Student: The target is a tetratricopeptide repeat protein from Nocardiopsaceae: MTEQHSEDCEAPRIPRPAATPEALPKAVSRITPSRLKEFDRRLVEACTEALELQRLSPLHLFCFSWAHFIEIERHPATARRLAELENMVGTGHPDTRSAVQEISRILRETDAALGR

The starting minibinder is: NAKEIVKILKKIIKFLEKRAYELIDEIDEAEEDDDDDEEIEELEEELNITLDALFFAQRIANALEKQLKKQ

In silico complex, binder last:
């Protein structure tokens, strides 16, 4: 019987992916595969807007948005806490104001981790 | 009520998305000019504020929609 190393319990589920259309779907497939249909739909929407505007910025925003989502979800403790806070907001919990403030903090910290 | 809040949030999300597009485009144009480091920093700060607001609005709208679907 081999001993389990407890450090892996706190490690992110995957390394941080590049914020690119090639790397992001692989990360979604690994950690939240149920979101792949949404990923594909939003990619088509971003491509459509890019063509209509003749600009790449909708595709850049698409990548920023999914990289932000993955940065949260690849850290299990952060993902769990954010889900708890969102449920508090959705159900009208008495501590909703505090929940909203903590959601904002987590999102800002996630942007900072991504160099923004 | 939650339905009205979600409707308003979706309008705000659309506005913030378009603002983010504009800022991303301006940063890309400024980066083609080697001499505009201060302009780029100001644009990136505006983008970060816009993205913070956008991701927040999206999370709140999703949380409310999730509960509306339970009804």
């Amino acid at each position: 019987m081999t001993e389990q190393h407890s450090e892996d319990c706190e490690a992110p589920r995957i390394p941080r992916p590049a914020a690119t259309p090639e790397a992001l779907p692989k990360a979604v497939s690994r950690i939240t595969p149920s979101r792949l249909k949404e990923f594909d739909r939003r990619l088509v929407e971003a491509c459509t807007e890019a063509l209509e505007l003749q600009r790449l910025s909708p595709l850049h925003l698409f990548c920023f948005s999914w990289a932000h989502f993955i940065e949260i979800e690849r850290h299990p403790a952060t993902a769990r806490r954010l889900a708890e806070l969102e449920n508090m907001v959705g159900t009208g919990h008495p501590d909703t104001r505090s929940a909203v403030q903590e959601i904002s903090r987590i999102l800002r910290e996630t942007d900072a981790a991504l160099g923004r | 009520n939650a339905k009205e809040i979600v409707k308003i949030l979706k309008k705000i999300i659309k506005f913030l998305e378009k603002r983010a597009y504009e800022l991303i485009d301006e940063i890309d144009e400024a980066e083609e000019d080697d001499d505009d480091d201060e302009e780029i920093e100001e644009l990136e700060e505006e983008l970060n504020i816009t993205l913070d607001a956008l991701f927040f609005a999206q999370r709140i709208a999703n949380a409310l929609e999730k509960q509306l679907k339970k009804q």

Tutor: Every structure and outcome here is a computed prediction, with no binding measurements behind it.

Student: The first round makes R59W/A63K/Q67A in the binder's second helix. R59 forms a salt bridge with the target's E86 and lies against its L82 and L107, while A63 touches E86 and Q67 touches G90 and T91. Would this disrupt binding?

Tutor: Yes, predicted binding is badly disrupted, with no reliable docking position. Tryptophan cannot keep the salt bridge and lysine may crowd the snug space at 63, though the mutations cannot be judged separately. The starting design remains our template, the best so far.

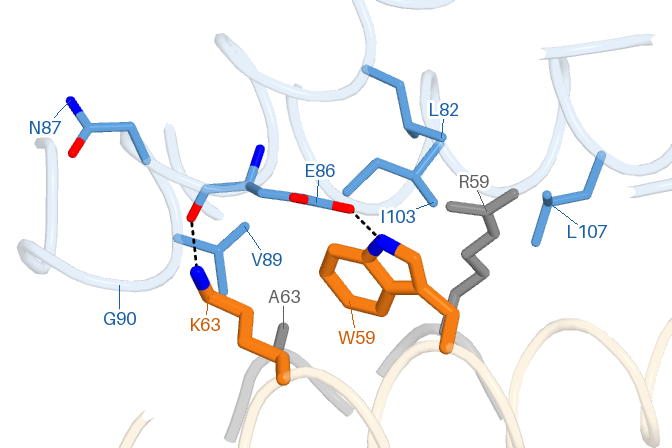
R59W and A63K near target L82, E86 and L107, with old side chains gray, new ones orange and target residues blue. The close-ups each come from a single predicted structure, whose polar contacts are dashed; the discussion ignores those that don't recur across predictions.

Student: Next is N48Q/L54A/F56N. N48 touches the target's R116, L54 its L61, and F56 a patch made of V100, I103, S104 and L107. What is the predicted consequence?

Tutor: Decline. It is steep, and no convincing complex emerges. Shrinking L54 and making position 56 polar probably removes much of the hydrophobic contact.

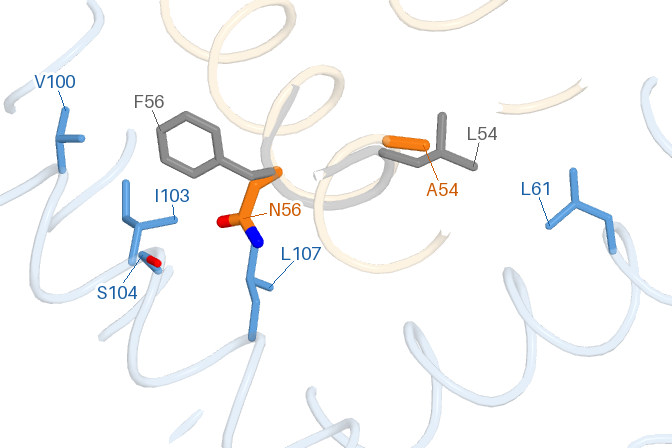
F56N and L54A laid onto the earlier pose, near target L61, V100, I103 and L107.

Student: R59M/A63K changes the two binder residues touching the target's E86. Which way does affinity shift?

Tutor: Sharply downward in the prediction, again without a dependable pose. Methionine is greasy like arginine's stem but lacks its charge, and lysine at 63 apparently cannot compensate. A63K appears in both failures here, so it could also be the cause.

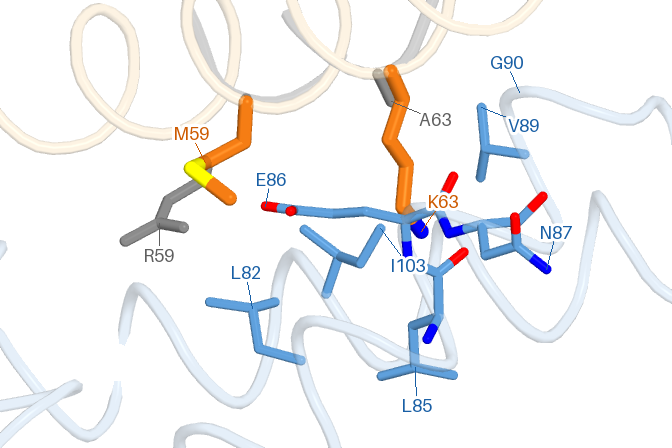
R59M and A63K laid onto the earlier pose, near target L82, E86 and V89.

Student: D25, in the binder's first helix, touches the target's R55 and hydrogen-bonds to S57. E29 has no steady partner, and N48 touches R116. With D25Y/E29D/N48D, do we lose affinity?

Tutor: No, predicted affinity is about the same, and the template stays. Y25 still touches R55 but loses the hydrogen bond, while D48 and the binder's E44 form salt bridges with R116. Gains and losses may cancel.

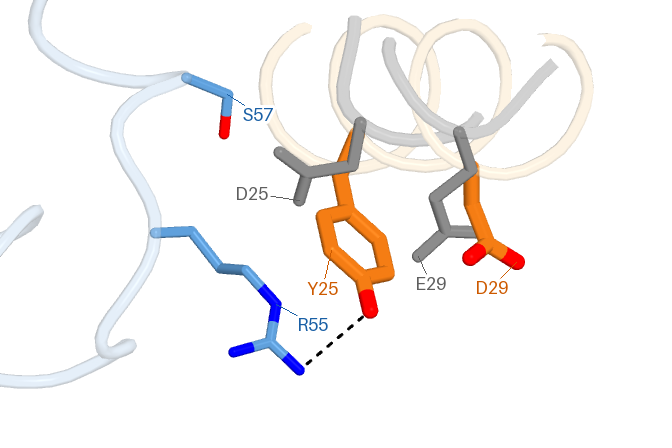
D25Y and E29D beside target R55 and S57.

Student: F55 rests against the target's S65, H68 and D111, and I60 against its V89. After F55V/I60L, does the binder attach better?

Tutor: No, it is predicted to attach far less well, with no trustworthy placement. Valine probably cannot span the surface that the ring covers, although leucine's different branching at 60 may matter too.

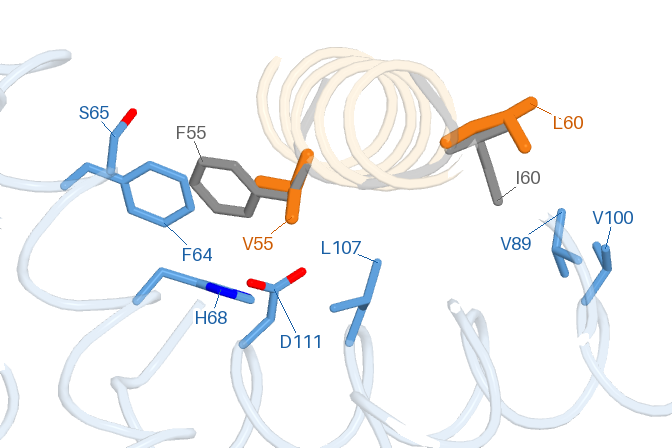
F55V and I60L near target S65, H68, V89 and D111.

Student: D52 sits near the target's like-charged D111, and F56 covers the patch around I103. Would D52Y/F56W disrupt binding?

Tutor: Yes, severely, according to the prediction, which finds no settled pose. Any relief of charge repulsion may be outweighed by crowding from two larger side chains.

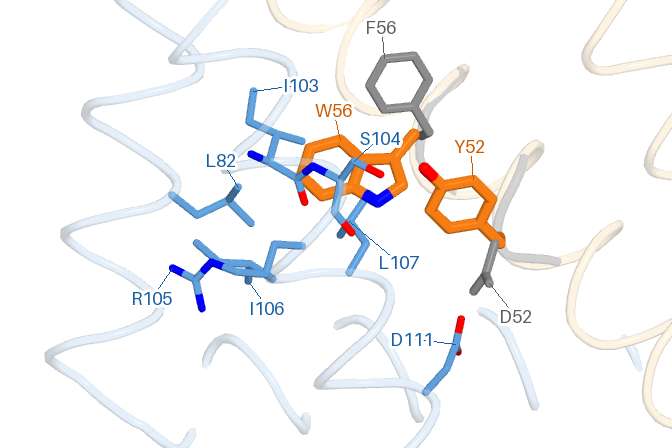
F56W and D52Y laid onto the earlier pose, near target I103, L107 and D111.

Student: L54F/F56I changes the residue on the target's L61 and the one on that same patch. What is your prediction?

Tutor: Improvement. This becomes the template. F54 stays on L61, and I56 keeps I103, S104 and L107 but not V100. The binder's L51 now reaches target F64, and its E44 and L47 engage R116, while the first helix loses some contact with L61 and F64. Redistributing the bulk may seat the second helix better, but neither mutation is tested alone.

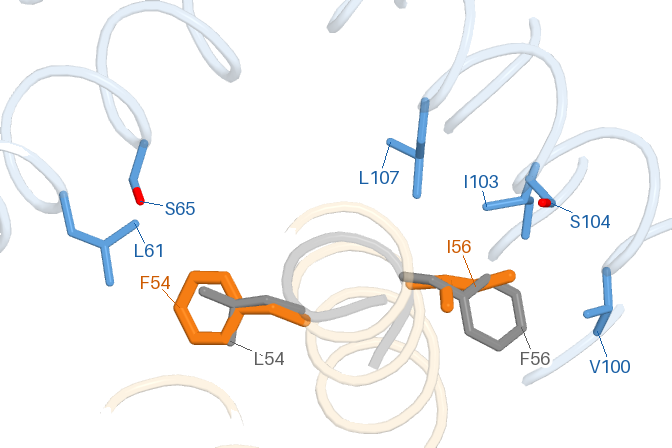
F56I and L54F near target L61, I103, S104 and L107.

Student: In this template, D25 touches the target's R55 and hydrogen-bonds to S57, E29 pairs with R55, and I56 lies on I103, S104 and L107. Which direction does D25N/E29D/I56L take affinity?

Tutor: Upward; affinity likely rises, and all three are carried forward. L56 reaches V100 as well, N25 adds a backbone hydrogen bond with R55, and D29 keeps the salt bridge. The binder's I60 trades V100 for V89. Leucine may fit the patch better, and it favors a helix more than isoleucine does, but the credit cannot be divided.

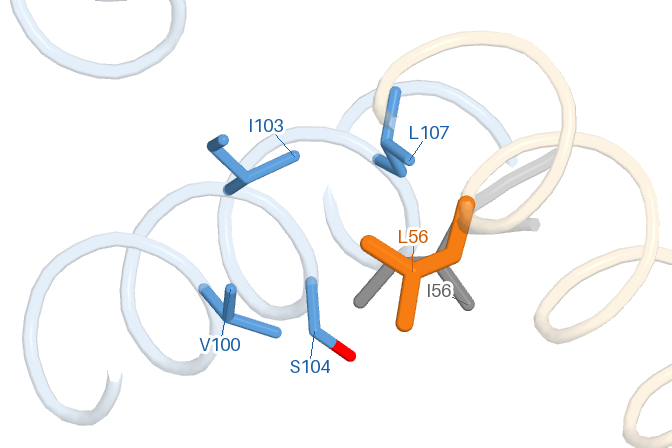
I56L against target V100, I103, S104 and L107.

Student: N25 hydrogen-bonds with the target's R55 and S57, D28 only grazes R55 and H60, and E44 pairs with R116. Does N25D/D28Y/E44D cost us affinity?

Tutor: No, it is expected to hold about level, so the template stays. D25 keeps the hydrogen bonds and adds a salt bridge with R55, Y28 hardly reaches R55, and D44 still pairs with R116. An extra charge pair at an edge likely exposed to water may be worth little.

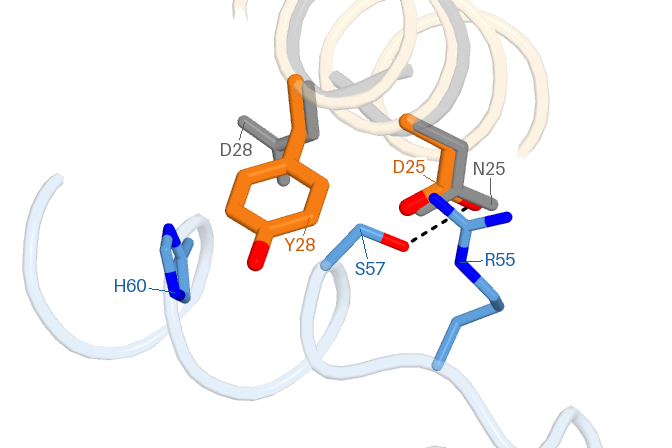
N25D and D28Y near target R55, S57 and H60.

Student: D28S/L56K changes that grazing aspartate and the leucine on the target's V100, I103, S104 and L107. Does the binder attach better?

Tutor: No, far less well in the prediction, with no credible docked arrangement. Since D28 makes so little contact, the likelier cause is forcing lysine's charge onto a mostly hydrophobic patch.

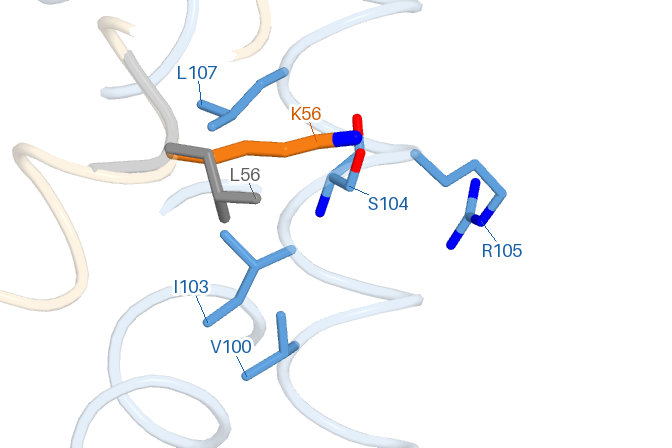
L56K laid onto the earlier pose, near target V100, I103 and L107.

Student: D29 pairs with the target's R55, A63 touches E86, and Q67 hydrogen-bonds to N87 while lying on G90 and T91. Would D29Q/A63L/Q67S disrupt binding?

Tutor: Yes, predicted binding suffers greatly. Q29 loses the salt bridge, and S67 only brushes G90. L63 touches V89 as well as E86, but the binder's R59 loses L107 and its L56 loses S104. The larger residue at 63 may nudge the helix away, compounding the lost polar contacts.

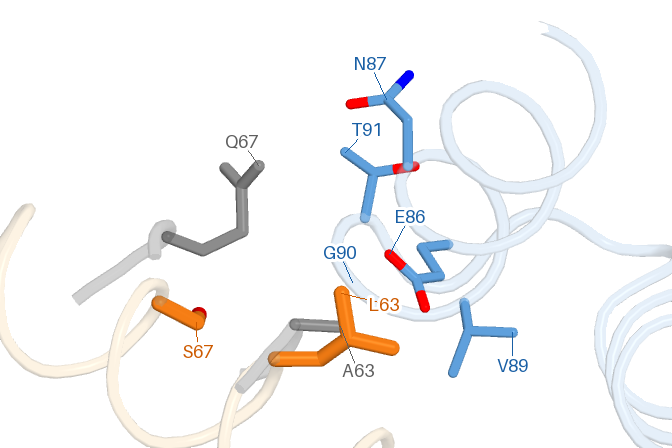
A63L and Q67S near target E86, N87, V89 and G90.

Student: E44 pairs with the target's R116, R59 pairs with E86, and I60 sits on V89. What verdict describes the prediction for E44S/R59D/I60Q?

Tutor: Decline. The drop is large and the pose uncertain. Aspartate at 59 would face the like-charged E86, serine cannot keep the R116 salt bridge, and glutamine makes a hydrophobic contact polar. Any of these could contribute.

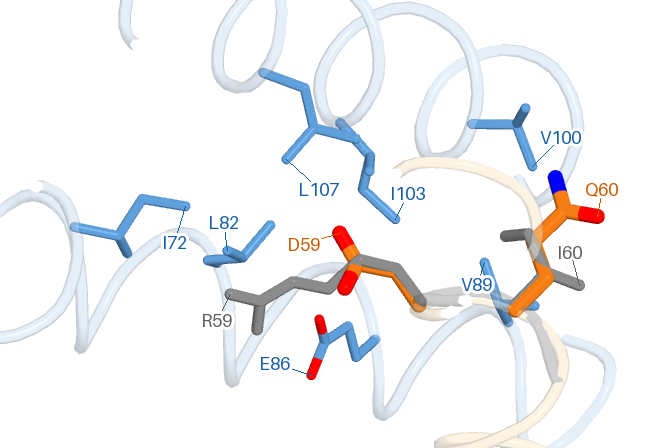
R59D and I60Q laid onto the earlier pose, near target L82, E86 and V89.

Student: N25 and D29 both engage the target's R55, and L51 lies against its F64. Which way does N25D/D29W/L51K shift affinity?

Tutor: Downward; affinity likely drops, and the template stays. D25 gains a salt bridge with R55 but loses the backbone hydrogen bond, and W29 scarcely touches R55. K51 keeps F64 and pairs with D111, yet the binder's E44, L47 and N48 each lose a contact with R116. Lysine may repel that arginine, so the new salt bridges may come at too high a price.

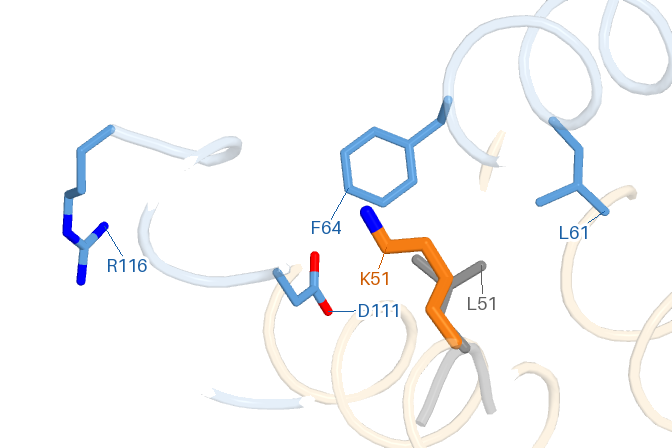
L51K near target F64, D111 and R116.

Student: A2 and E46 have no steady partners, while D52 pairs with the target's R108 but sits close to its D111. If we make A2R/E46Q/D52V, do we lose affinity?

Tutor: No, we are predicted to gain it, and this becomes the template. V52 rests against R108, R2 hydrogen-bonds to the backbone of G90, and Q46 has no partner. Valine may help by removing the repulsion from D111 while covering arginine's greasy stem. R2 could help too, as could making the binder less negative overall.

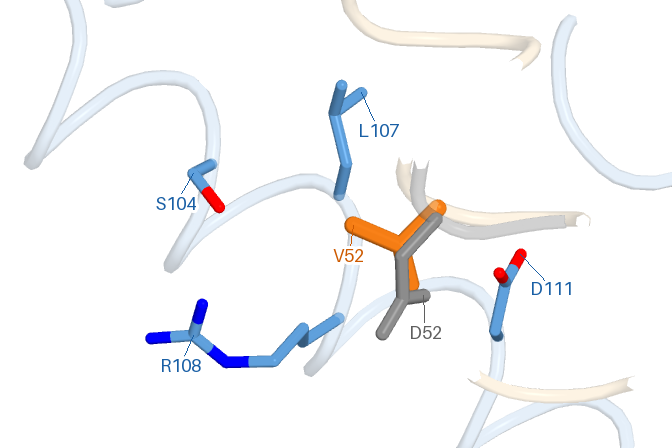
D52V near target L107, R108 and D111.

Student: A20 and F54 both touch the target's L61, and F55 contacts its F64, S65, H68, L107 and D111. After A20F/F54R/F55Y, does the binder attach better?

Tutor: No, predicted attachment is far poorer, and no pose can be trusted. Added bulk and charge around L61 probably spoil the packing, and tyrosine's hydroxyl may not fit at 55.

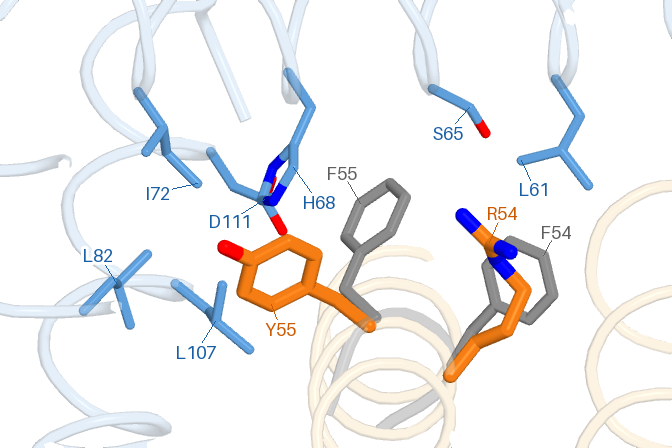
F55Y and F54R laid onto the earlier pose, near target L61, S65, H68 and D111.

Student: K3 and L68 make no steady target contact, and L64 just skims the target's V89 and G90. Would K3R/L64F/L68I disrupt binding?

Tutor: Yes, predicted binding is much worse. The new residues touch the target no more than the old ones, while the binder's N48 loses a hydrogen bond to R116 and its F54 loses L61. Those small changes don't explain so large a drop.

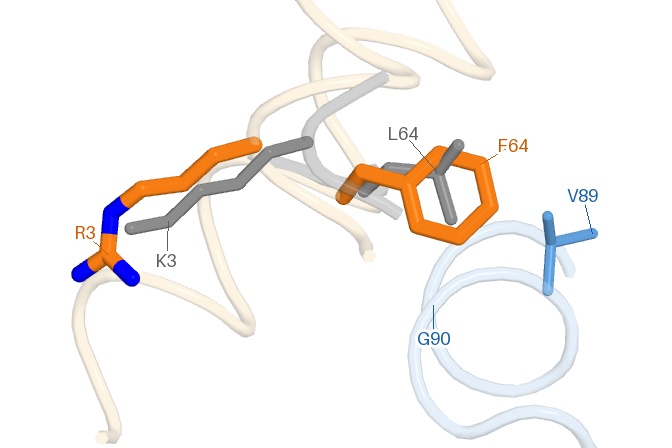
L64F and K3R, with target V89 and G90.

Student: Which design is best overall?

Tutor: The template carrying A2R/D25N/E29D/E46Q/D52V/L54F/F56L, which is predicted to be far better than the start, with a confidently modelled interface: NRKEIVKILKKIIKFLEKRAYELINEIDDAEEDDDDDEEIEELEEQLNITLVAFFLAQRIANALEKQLKKQ

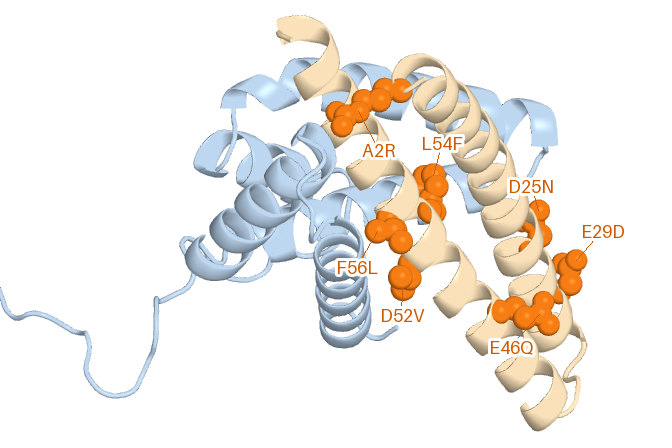
The final complex, with the target pale blue, the binder pale orange and side chains that differ from the start as orange spheres.

Student: What does this target want from a binder?

Tutor: The predictions favor a hydrophobic face on the binder's second helix: leucine at 56 on the target's V100, I103 and L107, phenylalanine at 55 against F64, S65 and H68, phenylalanine at 54 on L61, leucine at 51 on F64, and isoleucine at 60 on V89. Beside these, they favor arginine at 59 for the target's E86, alanine at 63, glutamine at 67 by G90 and T91, and a small neutral residue at 52 near R108 and D111.

On the first helix, the binder's Y21 covers the target's L53, P58 and L61, though it is never varied. The edges are more forgiving, with polar or acidic residues at 25, 29, 44 and 48 suiting the target's R55, S57 and R116.

The predictions disfavor polar, charged or oversized residues at 56, shrinking or charging 54, replacing F55 or R59, enlarging 63, and lysine at 51. Because every round combines mutations, each of these preferences is an inference.